Our target is a CRM domain-containing protein from Betaproteobacteria, and our binder is an antibody Fv. Every structure and outcome here comes from computational prediction, so real binding may differ.

The target sequence: MTRVLSPALRRDLKARAHGLEPVAWIGDSGLSDALIAEVERALAAHELIKVRAASLGREARETAMAEICERCAAQPVQRIGKVLVIYRKKPEPKKAGPR

The starting design: VH: DVQLQESGPSLVKPSQTLSLTCSVTGDSITRSARSWIRKFPGNRLEYMGYVRASGSIYYNPSLKSRISITRDTSKNQYYLDLNSVTTEDTATYYCANNSYGYWGQGTLVTVSA VL: DIVLTQSPATLSVTPGNSVSLSCRASQSVKDRLHWYQQKSHESPRLLIKFADELQSGIPSRFSGSGSGTDFTLSINSVETEDFGMYFCQQNYSRPYTFGGGTKLEIK

Structure prediction before any mutation:
């Protein structure tokens, strides 16, 4: 199950991503459970992140983007060369009434 | 347009292997997880398993070693094999795209002597 | 396995009235709870994803709410095409599971 970005939100996220540094790297082990856990942690902390996929060819980067977003319930923002930009908004706490 | 279509026999004898094909058009099966789901008489749905975009596979433990999911990316098809079937495997079988909530039309498979 | 319990099993309603359908999970599924509709002789159709996100192409009279273990699908002003089965589904913990369904029928 995937989430869909509106065009306006996607443009905003692309602009916000410009100055970010990658926080996770796809290594020789590919899309391991350890990498997914790292990406989950980064999304929970930052919402908008860059994942470096320099070890993958173009088609493999497209596949990796799709799988990461499915597994993390994240939204693809863009692919910049060998960097994957993904987003997952933190759930806003639902306010219970007083008491 | 994205379409998923199940195909295969509608009648299978007990102890045989149930084999189904999902043919996908309008989208590549390597772009999302692809699943098999069945609906029993009485409206109970069971998630059988899936193949991820990477080719990694998950099977529902309830089906143990009876289930096999494979794919042929050159034909844009993926497959279900369920071996050693019994009458309790009678169901409508669906292929589905997990990412977008798209399902095929479903195919009724009856297991009967 | 996470058990999803849907209630009521059957709900009879006159078109134009509003209804709510319940899905309760045996343990938290956070917001990874999705709602499907299945009309007679059709395949399931995704209505609501992630508890409260309306799927593209679904009428705005459908809405979802809840998180954790307690979820509700609401249909404001039921139309005749809305009759059929409704299922909740979780993809938080494998194996992914479905609720037993609620049949929405004309009164």
């Amino acid at each position: 199950m995937t989430r869909v970005l509106s065009p306006a939100l996607r443009r905003d996220l692309k602009a916000r991503a410009h100055g970010l540094e990658p926080v996770a790297w796809i290594g020789d082990s590919g899309l391991s459970d350890a990498l997914i856990a790292e990406v989950e942690r980064a999304l929970a902390a930052h919402e908008l992140i860059k994942v470096r996929a320099a070890s993958l060819g173009r088609e493999a980067r497209e596949t990796a983007m799709a799988e990461i977003c499915e597994r993390c319930a994240a939204q693809p923002v863009q692919r910049i060369g060998k960097v994957l930009v993904i987003y997952r908004k933190k759930p806003e706490p639902k306010k219970a009434g007083p008491r | 347009d994205v379409q998923l279509q199940e195909s295969g026999p509608s009648l299978v004898k007990p102890s045989q292997t149930l084999s189904l094909t999902c043919s996908v058009t309008g989208d590549s099966i390597t772009r999302s997880a692809r699943s098999w789901i069945r609906k029993f008489p009485g409206n109970r749905l069971e998630y059988m398993g899936y193949v991820r975009a990477s080719g990694s596979i998950y099977y529902n433990p309830s089906l143990k070693s009876r289930i096999s999911i494979t794919r042929d990316t050159s034909k844009n098809q993926y497959y279900l094999d369920l071996n050693s079937v019994t009458t309790e495997d009678t169901a409508t079988y669906y292929c589905a795209n997990n990412s977008y909530g798209y399902w095929g039309q479903g195919t009724l498979v009856t297991v009967s002597a | 396995d996470i058990v999803l319990t849907q209630s009521p099993a059957t709900l009879s309603v006159t078109p134009g009235n509003s209804v709510s359908l319940s899905c309760r999970a045996s343990q938290s599924v956070k917001d990874r709870l999705h709602w499907y509709q299945q009309k007679s002789h059709e395949s399931p159709r995704l209505l609501i994803k992630f508890a409260d996100e309306l799927q593209s192409g679904i009428p705005s009279r459908f809405s979802g709410s809840g998180s954790g273990t307690d979820f509700t699908l609401s249909i404001n002003s039921v139309e005749t095409e809305d009759f059929g089965m409704y299922f909740c589904q979780q993809n938080y913990s494998r194996p992914y599971t479905f609720g037993g369904g609620t049949k929405l029928e004309i009164k």

Residues are numbered sequentially along each chain, not by an antibody scheme. At the start, heavy-chain CDR-H1 and CDR-H2 rest against the target helix carrying Glu67, Glu70 and Arg71. CDR-H3 makes backbone hydrogen bonds with the target's Met1 and Thr2. Light-chain His34, Leu46, Lys49 and Phe50 surround that methionine, while light-chain Asp31 and Glu53 form salt bridges with target Arg3.

Each round makes one or more swaps in the best design so far, which we call the template.

## Round 1: Light-chain 53

We begin with light-chain Glu53→Asp, and predicted affinity decreases sharply. The glutamate, in CDR-L2, pairs with target Arg3; with aspartate, the model cannot place the antibody reliably. The charge is the same but the side chain is one carbon shorter, so reach is probably what matters. We stay with the starting design.

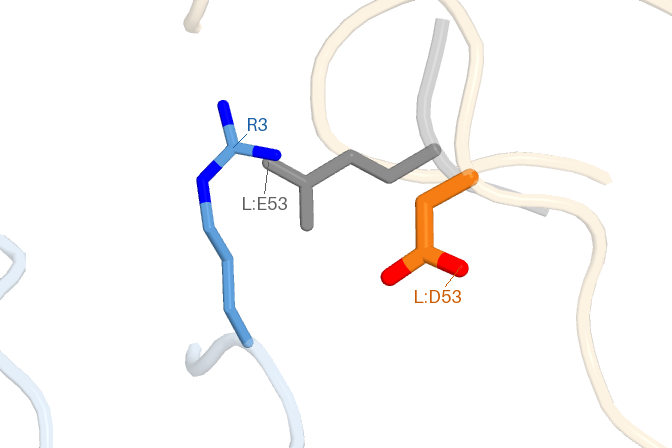
Light-chain Glu53→Asp beside target Arg3, with the old side chain in gray, the new one in orange and target residues in blue. Only one of the repeated predictions is pictured each time, with dashes for its possible hydrogen bonds; the text counts only contacts that most of the models share.

## Round 2: Heavy-chain 30, light-chain 32 and 50

Heavy-chain Thr30→Ala comes together with light-chain Arg32→Ser and Phe50→Tyr. The result is a large decrease in predicted affinity. In the template, Thr30 only grazes target Thr63, Arg32 forms a salt bridge with target Glu40, and Phe50 lies against target Met1, Thr2, Arg3 and Ala73. Losing a charge pair or crowding in a hydroxyl could each hurt, but the variant has no dependable pose and we cannot separate the swaps. None is kept.

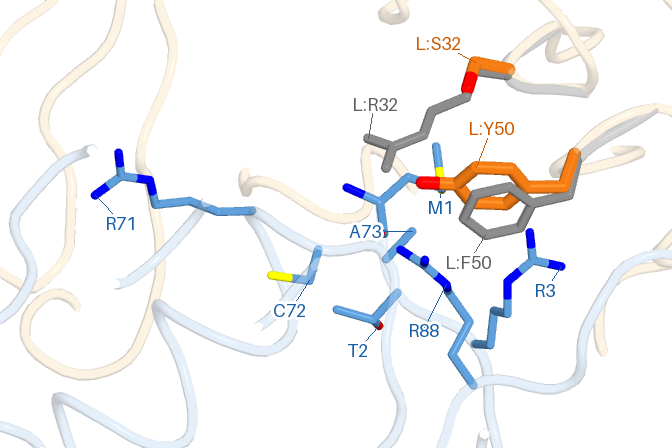
Light-chain Phe50→Tyr and Arg32→Ser, laid onto the template's pose, near target Met1, Thr2, Arg3, Arg71, Cys72, Ala73 and Arg88.

## Round 3: Heavy-chain 56

With heavy-chain Ser56→Asn, predicted affinity is essentially unchanged. This CDR-H2 serine has no consistent contact with the target, and asparagine merely brushes target Glu67. One small polar group at the edge seems about as good as another, and the serine stays.

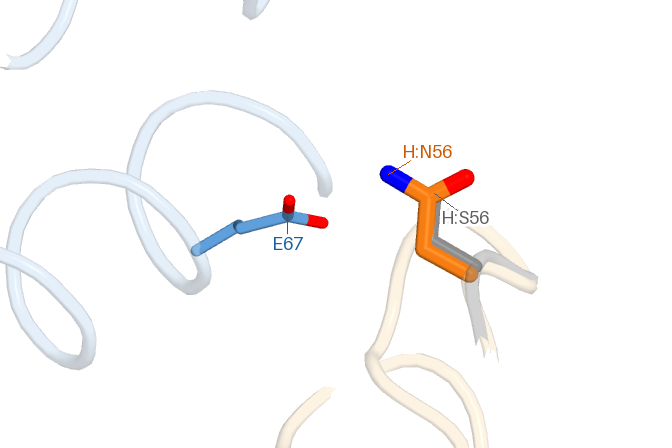
Heavy-chain Ser56→Asn near target Glu67.

## Round 4: Heavy-chain 54

Next is heavy-chain Ser54→Tyr, and predicted affinity increases. The serine hydrogen-bonds to target Glu67 through both side chain and backbone. Tyrosine retains the backbone bond and spreads across target Leu31, Leu56, Ala60, Thr63, Ala64 and Glu67. Much of that surface is nonpolar, so burying it under a ring probably explains the gain.

The neighbors join in: heavy-chain Ala53 now meets target Thr63, and heavy-chain Ser56 hydrogen-bonds to Glu67. This becomes the template.

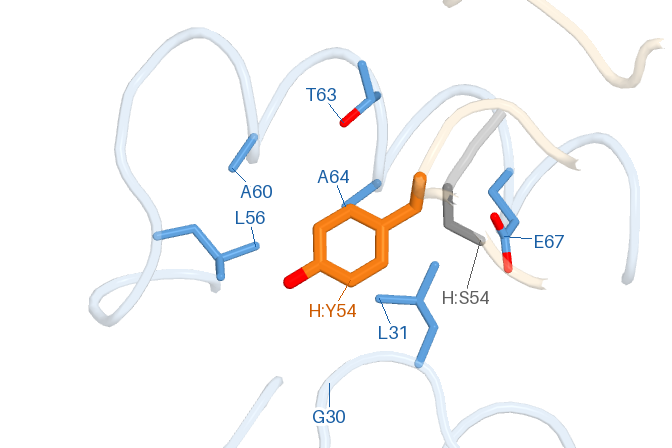
Heavy-chain Ser54→Tyr among target Gly30, Leu31, Leu56, Ala60, Thr63, Ala64 and Glu67.

## Round 5: Heavy-chain 52

In the same loop, heavy-chain Arg52→Phe increases predicted affinity. The arginine has a mixed situation, forming a salt bridge with target Glu70 while sitting close to the like charge of target Arg71. Phenylalanine gives up both and rests on target Glu67, Glu70 and Arg71. Heavy-chain Ala33 also gains contact with Glu70, and heavy-chain Ala53 with target Ala66 and Glu67.

Charged side chains have hydrocarbon stems, and a neutral ring lying across them may be worth more than a salt bridge offset by repulsion. We carry Phe52 forward.

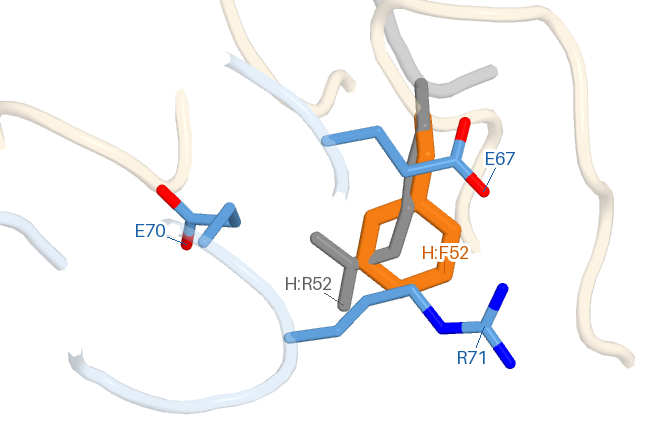
Heavy-chain Arg52→Phe against target Glu67, Glu70 and Arg71.

## Round 6: Heavy-chain 54

Now heavy-chain Tyr54→Glu: predicted affinity decreases steeply. The tyrosine covers the patch around target Leu31 and Leu56, whereas the glutamate variant finds no convincing placement. A carboxylate here would face nonpolar surface with the acidic target Glu67 next door, and both are likely to be costly. Tyrosine remains.

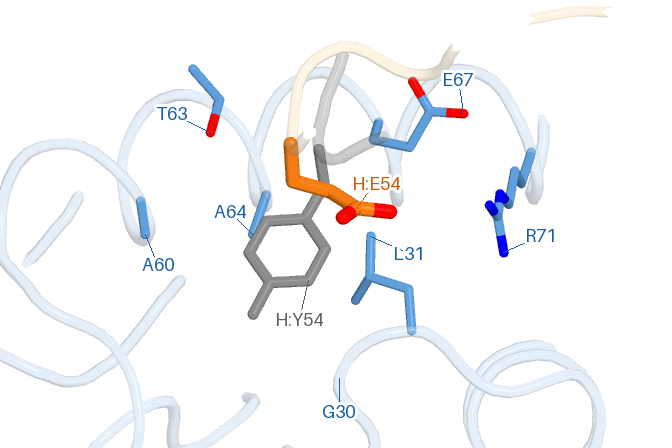
Heavy-chain Tyr54→Glu with target Gly30, Leu31, Ala60, Thr63, Ala64, Glu67 and Arg71.

## Round 7: Heavy-chain 53, 55 and 100

Heavy-chain Ala53→Arg, Gly55→Lys and Tyr100→Phe together bring a large decrease in predicted affinity. In the template, Ala53 fits against target Thr63, Ala66 and Glu67, the Gly55 backbone hydrogen-bonds to Glu67, and Tyr100 hardly reaches target Thr2.

Positive charges might look attractive beside an acidic helix, but long side chains may not fit where the loop lies so close. With no reliable pose and three simultaneous swaps, that is only a guess. The template stands.

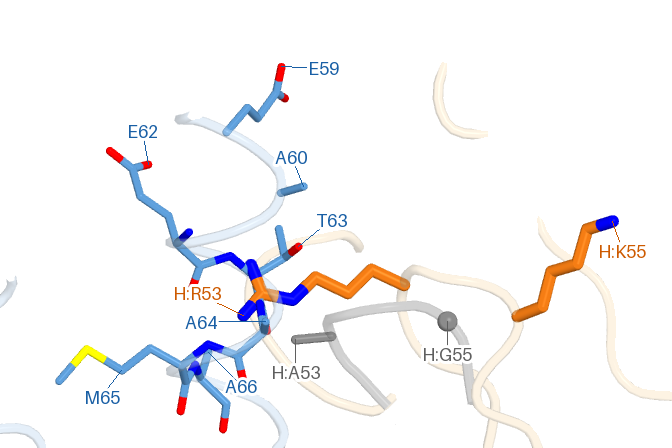
Heavy-chain Ala53→Arg and Gly55→Lys, overlaid on the template's pose, with target Glu59, Ala60 and Glu62 through Ala66.

## Round 8: Heavy-chain 54 and 56, light-chain 32

Here we combine heavy-chain Tyr54→Phe and Ser56→Arg with light-chain Arg32→Tyr. Predicted affinity decreases a great deal. The swaps remove the Tyr54 hydroxyl, replace a serine bonded to target Glu67, and take away an arginine that engages target Glu40, Ala73 and the Cys72 backbone. The resulting complex is too uncertain to read, so we cannot tell whether phenylalanine alone would serve at position 54. All three are dropped.

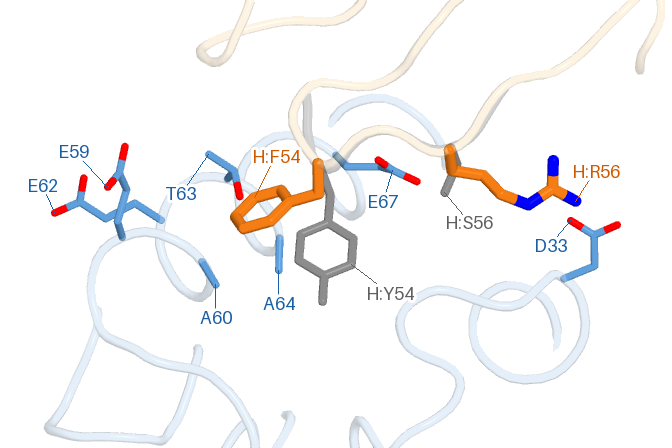
Heavy-chain Tyr54→Phe and Ser56→Arg, superimposed on the template's pose, with target Asp33, Glu59, Ala60, Glu62, Thr63, Ala64 and Glu67.

## Round 9: Heavy-chain 29 and 52, light-chain 51

Heavy-chain Ile29→Val and Phe52→Tyr arrive with light-chain Ala51→Thr. Predicted affinity increases by a wide margin. Heavy-chain 29 and light-chain 51 have no lasting target contact before or after, and Tyr52 touches the same target residues as phenylalanine: Glu67, Glu70 and Arg71. Heavy-chain Ala53 even loses contact with Glu67, and light-chain Arg32 loses its salt bridge to target Glu40.

So the contacts do not explain the gain. A hydroxyl may suit these charged surroundings, or the other swaps may adjust their loops. The credit belongs to the set, which enters the template whole.

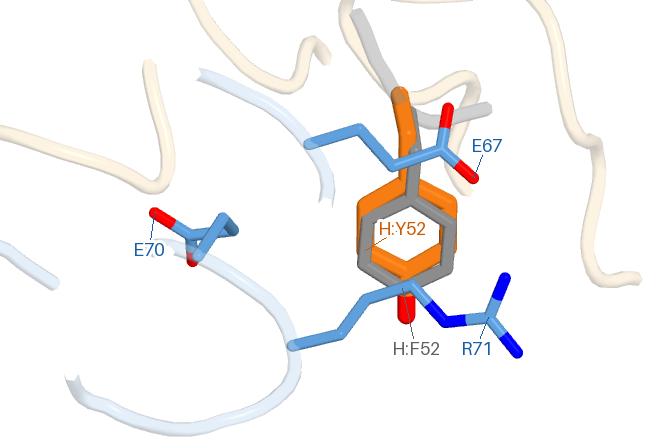
Heavy-chain Phe52→Tyr against target Glu67, Glu70 and Arg71.

## Round 10: Light-chain 94

After light-chain Arg94→Ile, we see predicted affinity decrease. This CDR-L3 arginine forms a salt bridge with target Asp33, although it also sits near target Arg71. Isoleucine makes no regular contact at all. Here the salt bridge appears to outweigh the repulsion, and unlike the ring at heavy-chain 52, the replacement offers no packing in return. We keep the arginine.

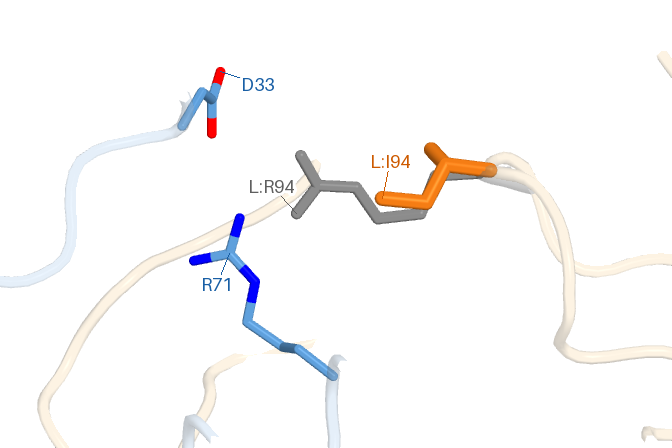
Light-chain Arg94→Ile near target Asp33 and Arg71.

## Round 11: Heavy-chain 31 and 54, light-chain 94

This round joins heavy-chain Arg31→Phe and Tyr54→Glu with light-chain Arg94→Tyr, and the decrease in predicted affinity is large. Arg31 only skims target Ala66, but the other swaps remove the ring on the nonpolar patch and the salt bridge to target Asp33. No trustworthy pose emerges. Glutamate at 54 was very damaging alone in an earlier template and could account for this, so we learn little about its companions. Nothing is retained.

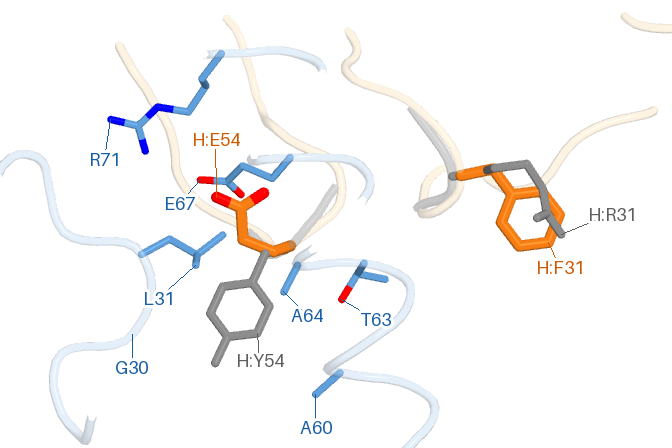
Heavy-chain Tyr54→Glu and Arg31→Phe, placed on the template's pose, with target Gly30, Leu31, Ala60, Thr63, Ala64, Glu67 and Arg71.

## Round 12: Light-chain 32

Reversing a charge with light-chain Arg32→Glu decreases predicted affinity. The template's arginine now hydrogen-bonds to the backbone of target Arg71 and touches target Ala73. Glutamate keeps only the Ala73 contact, plausibly because a carboxylate cannot donate a hydrogen bond to a backbone carbonyl. Light-chain Phe50 also slips off Ala73, and heavy-chain Ser99 loses a backbone hydrogen bond to target Thr2. Arg32 stays.

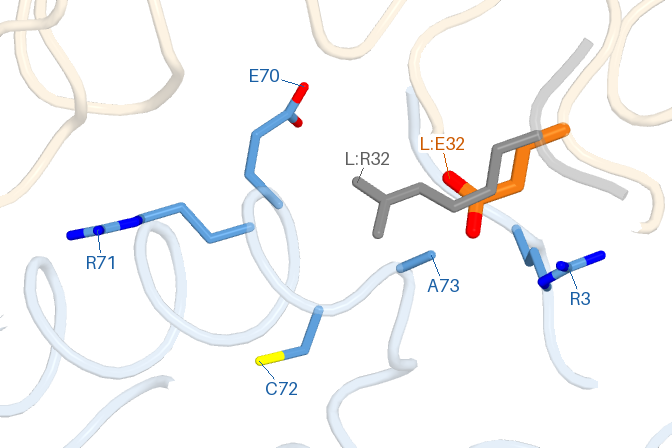
Light-chain Arg32→Glu with target Arg3, Glu70, Arg71, Cys72 and Ala73.

## Round 13: Heavy-chain 54

Heavy-chain Tyr54→Ser restores the starting residue, and predicted affinity decreases. Serine hydrogen-bonds to target Glu67 but leaves the nonpolar patch uncovered. Heavy-chain Gly55 and Ser56 lose their bonds to Glu67, and heavy-chain Ala53 leaves target Ala66. Light-chain Arg32 regains its salt bridge to target Glu40, which does not compensate. The tyrosine seems to hold the surrounding loop in place as well as filling the patch, and we keep it.

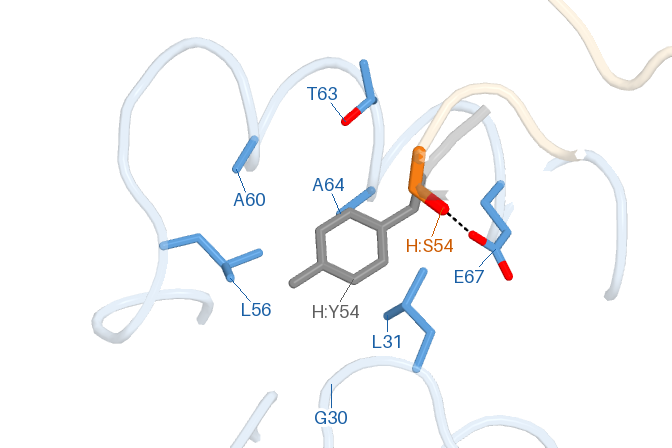
Heavy-chain Tyr54→Ser among target Gly30, Leu31, Leu56, Ala60, Thr63, Ala64 and Glu67.

## Round 14: Light-chain 49

In the framework, light-chain Lys49→Asp gives a decrease in predicted affinity. Lysine lies along target Met1 and hydrogen-bonds to the backbone of target Thr2. Aspartate still touches Met1 but loses the bond, probably because it is short and no donor.

Heavy-chain Ser99 and light-chain Arg32 and Phe50 also lose interactions, with target Thr2, Arg71 and Ala73 respectively. New ones, from light-chain Tyr36 to Met1 and heavy-chain Ala33 to target Glu70, are not enough. The lysine remains.

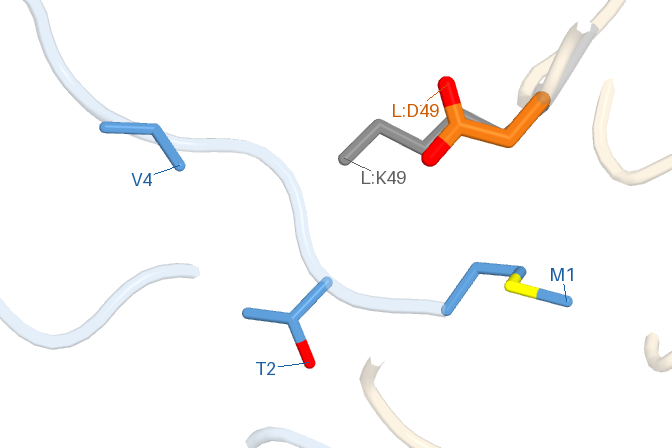
Light-chain Lys49→Asp beside target Met1, Thr2 and Val4.

## Round 15: Heavy-chain 31

Heavy-chain Arg31→Ser leaves predicted affinity about where it was. Either side chain makes only glancing contact with target Ala66, suggesting that this CDR-H1 position contributes little. The salt bridge from light-chain Arg32 to target Glu40 reappears without evident benefit. The template is unchanged.

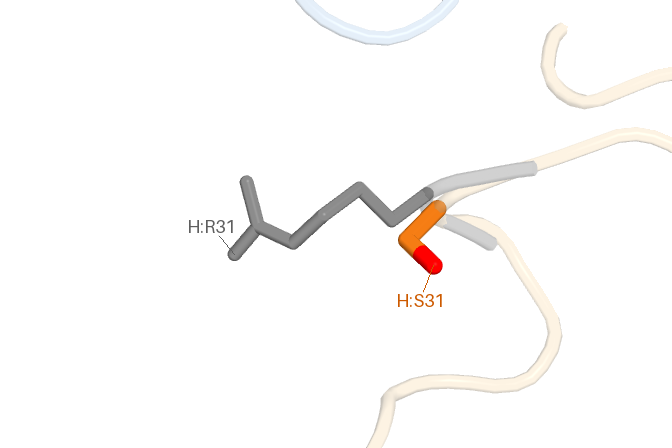
Heavy-chain Arg31→Ser, with no target residue close enough to be drawn.

## What this target wants

The best design is the one from round 9. It carries heavy-chain Ile29→Val, Arg52→Tyr and Ser54→Tyr and light-chain Ala51→Thr. Its interface is modelled with confidence, and its predicted affinity is far above that of the start.

Its sequence: VH: DVQLQESGPSLVKPSQTLSLTCSVTGDSVTRSARSWIRKFPGNRLEYMGYVYAYGSIYYNPSLKSRISITRDTSKNQYYLDLNSVTTEDTATYYCANNSYGYWGQGTLVTVSA VL: DIVLTQSPATLSVTPGNSVSLSCRASQSVKDRLHWYQQKSHESPRLLIKFTDELQSGIPSRFSGSGSGTDFTLSINSVETEDFGMYFCQQNYSRPYTFGGGTKLEIK

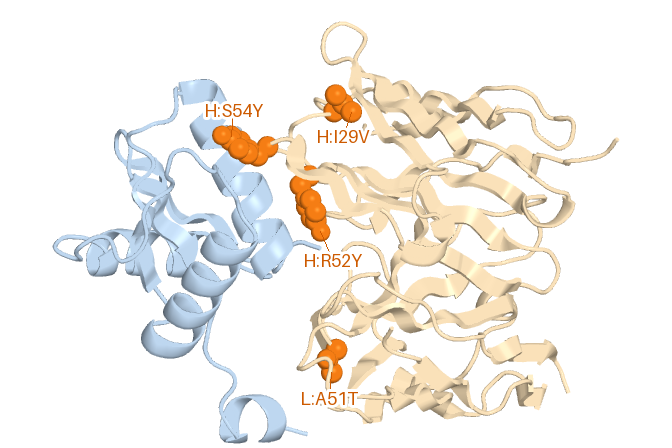
The whole final complex, with the target in pale blue, the binder in pale orange and side chains that differ from the start as orange spheres.

On the target's helical face, the predictions favor aromatic rings: tyrosine at heavy-chain 54 over the patch around target Leu31, Leu56 and Ala64, and a neutral ring at heavy-chain 52 across target Glu67, Glu70 and Arg71. Small residues at heavy-chain 53, 55 and 56 sit close to this helix, although their size is never shown to be essential.

At the target's N-terminus, heavy-chain Asn98 and Ser99 supply backbone hydrogen bonds, and light-chain His34, Leu46, Lys49 and Phe50 enclose Met1. The predictions favor long hydrogen-bond donors at light-chain 49 and 32 for the target backbone, and arginine at light-chain 94 for target Asp33. They also prefer glutamate to aspartate at light-chain 53, which in the final model reaches the backbone of target Val4.

They disfavor acidic side chains at heavy-chain 54 and light-chain 32 and 49, shrinking heavy-chain 54 to serine, and trading the charge at light-chain 94 for isoleucine. Heavy-chain 31, by contrast, accepts arginine or serine with little predicted difference.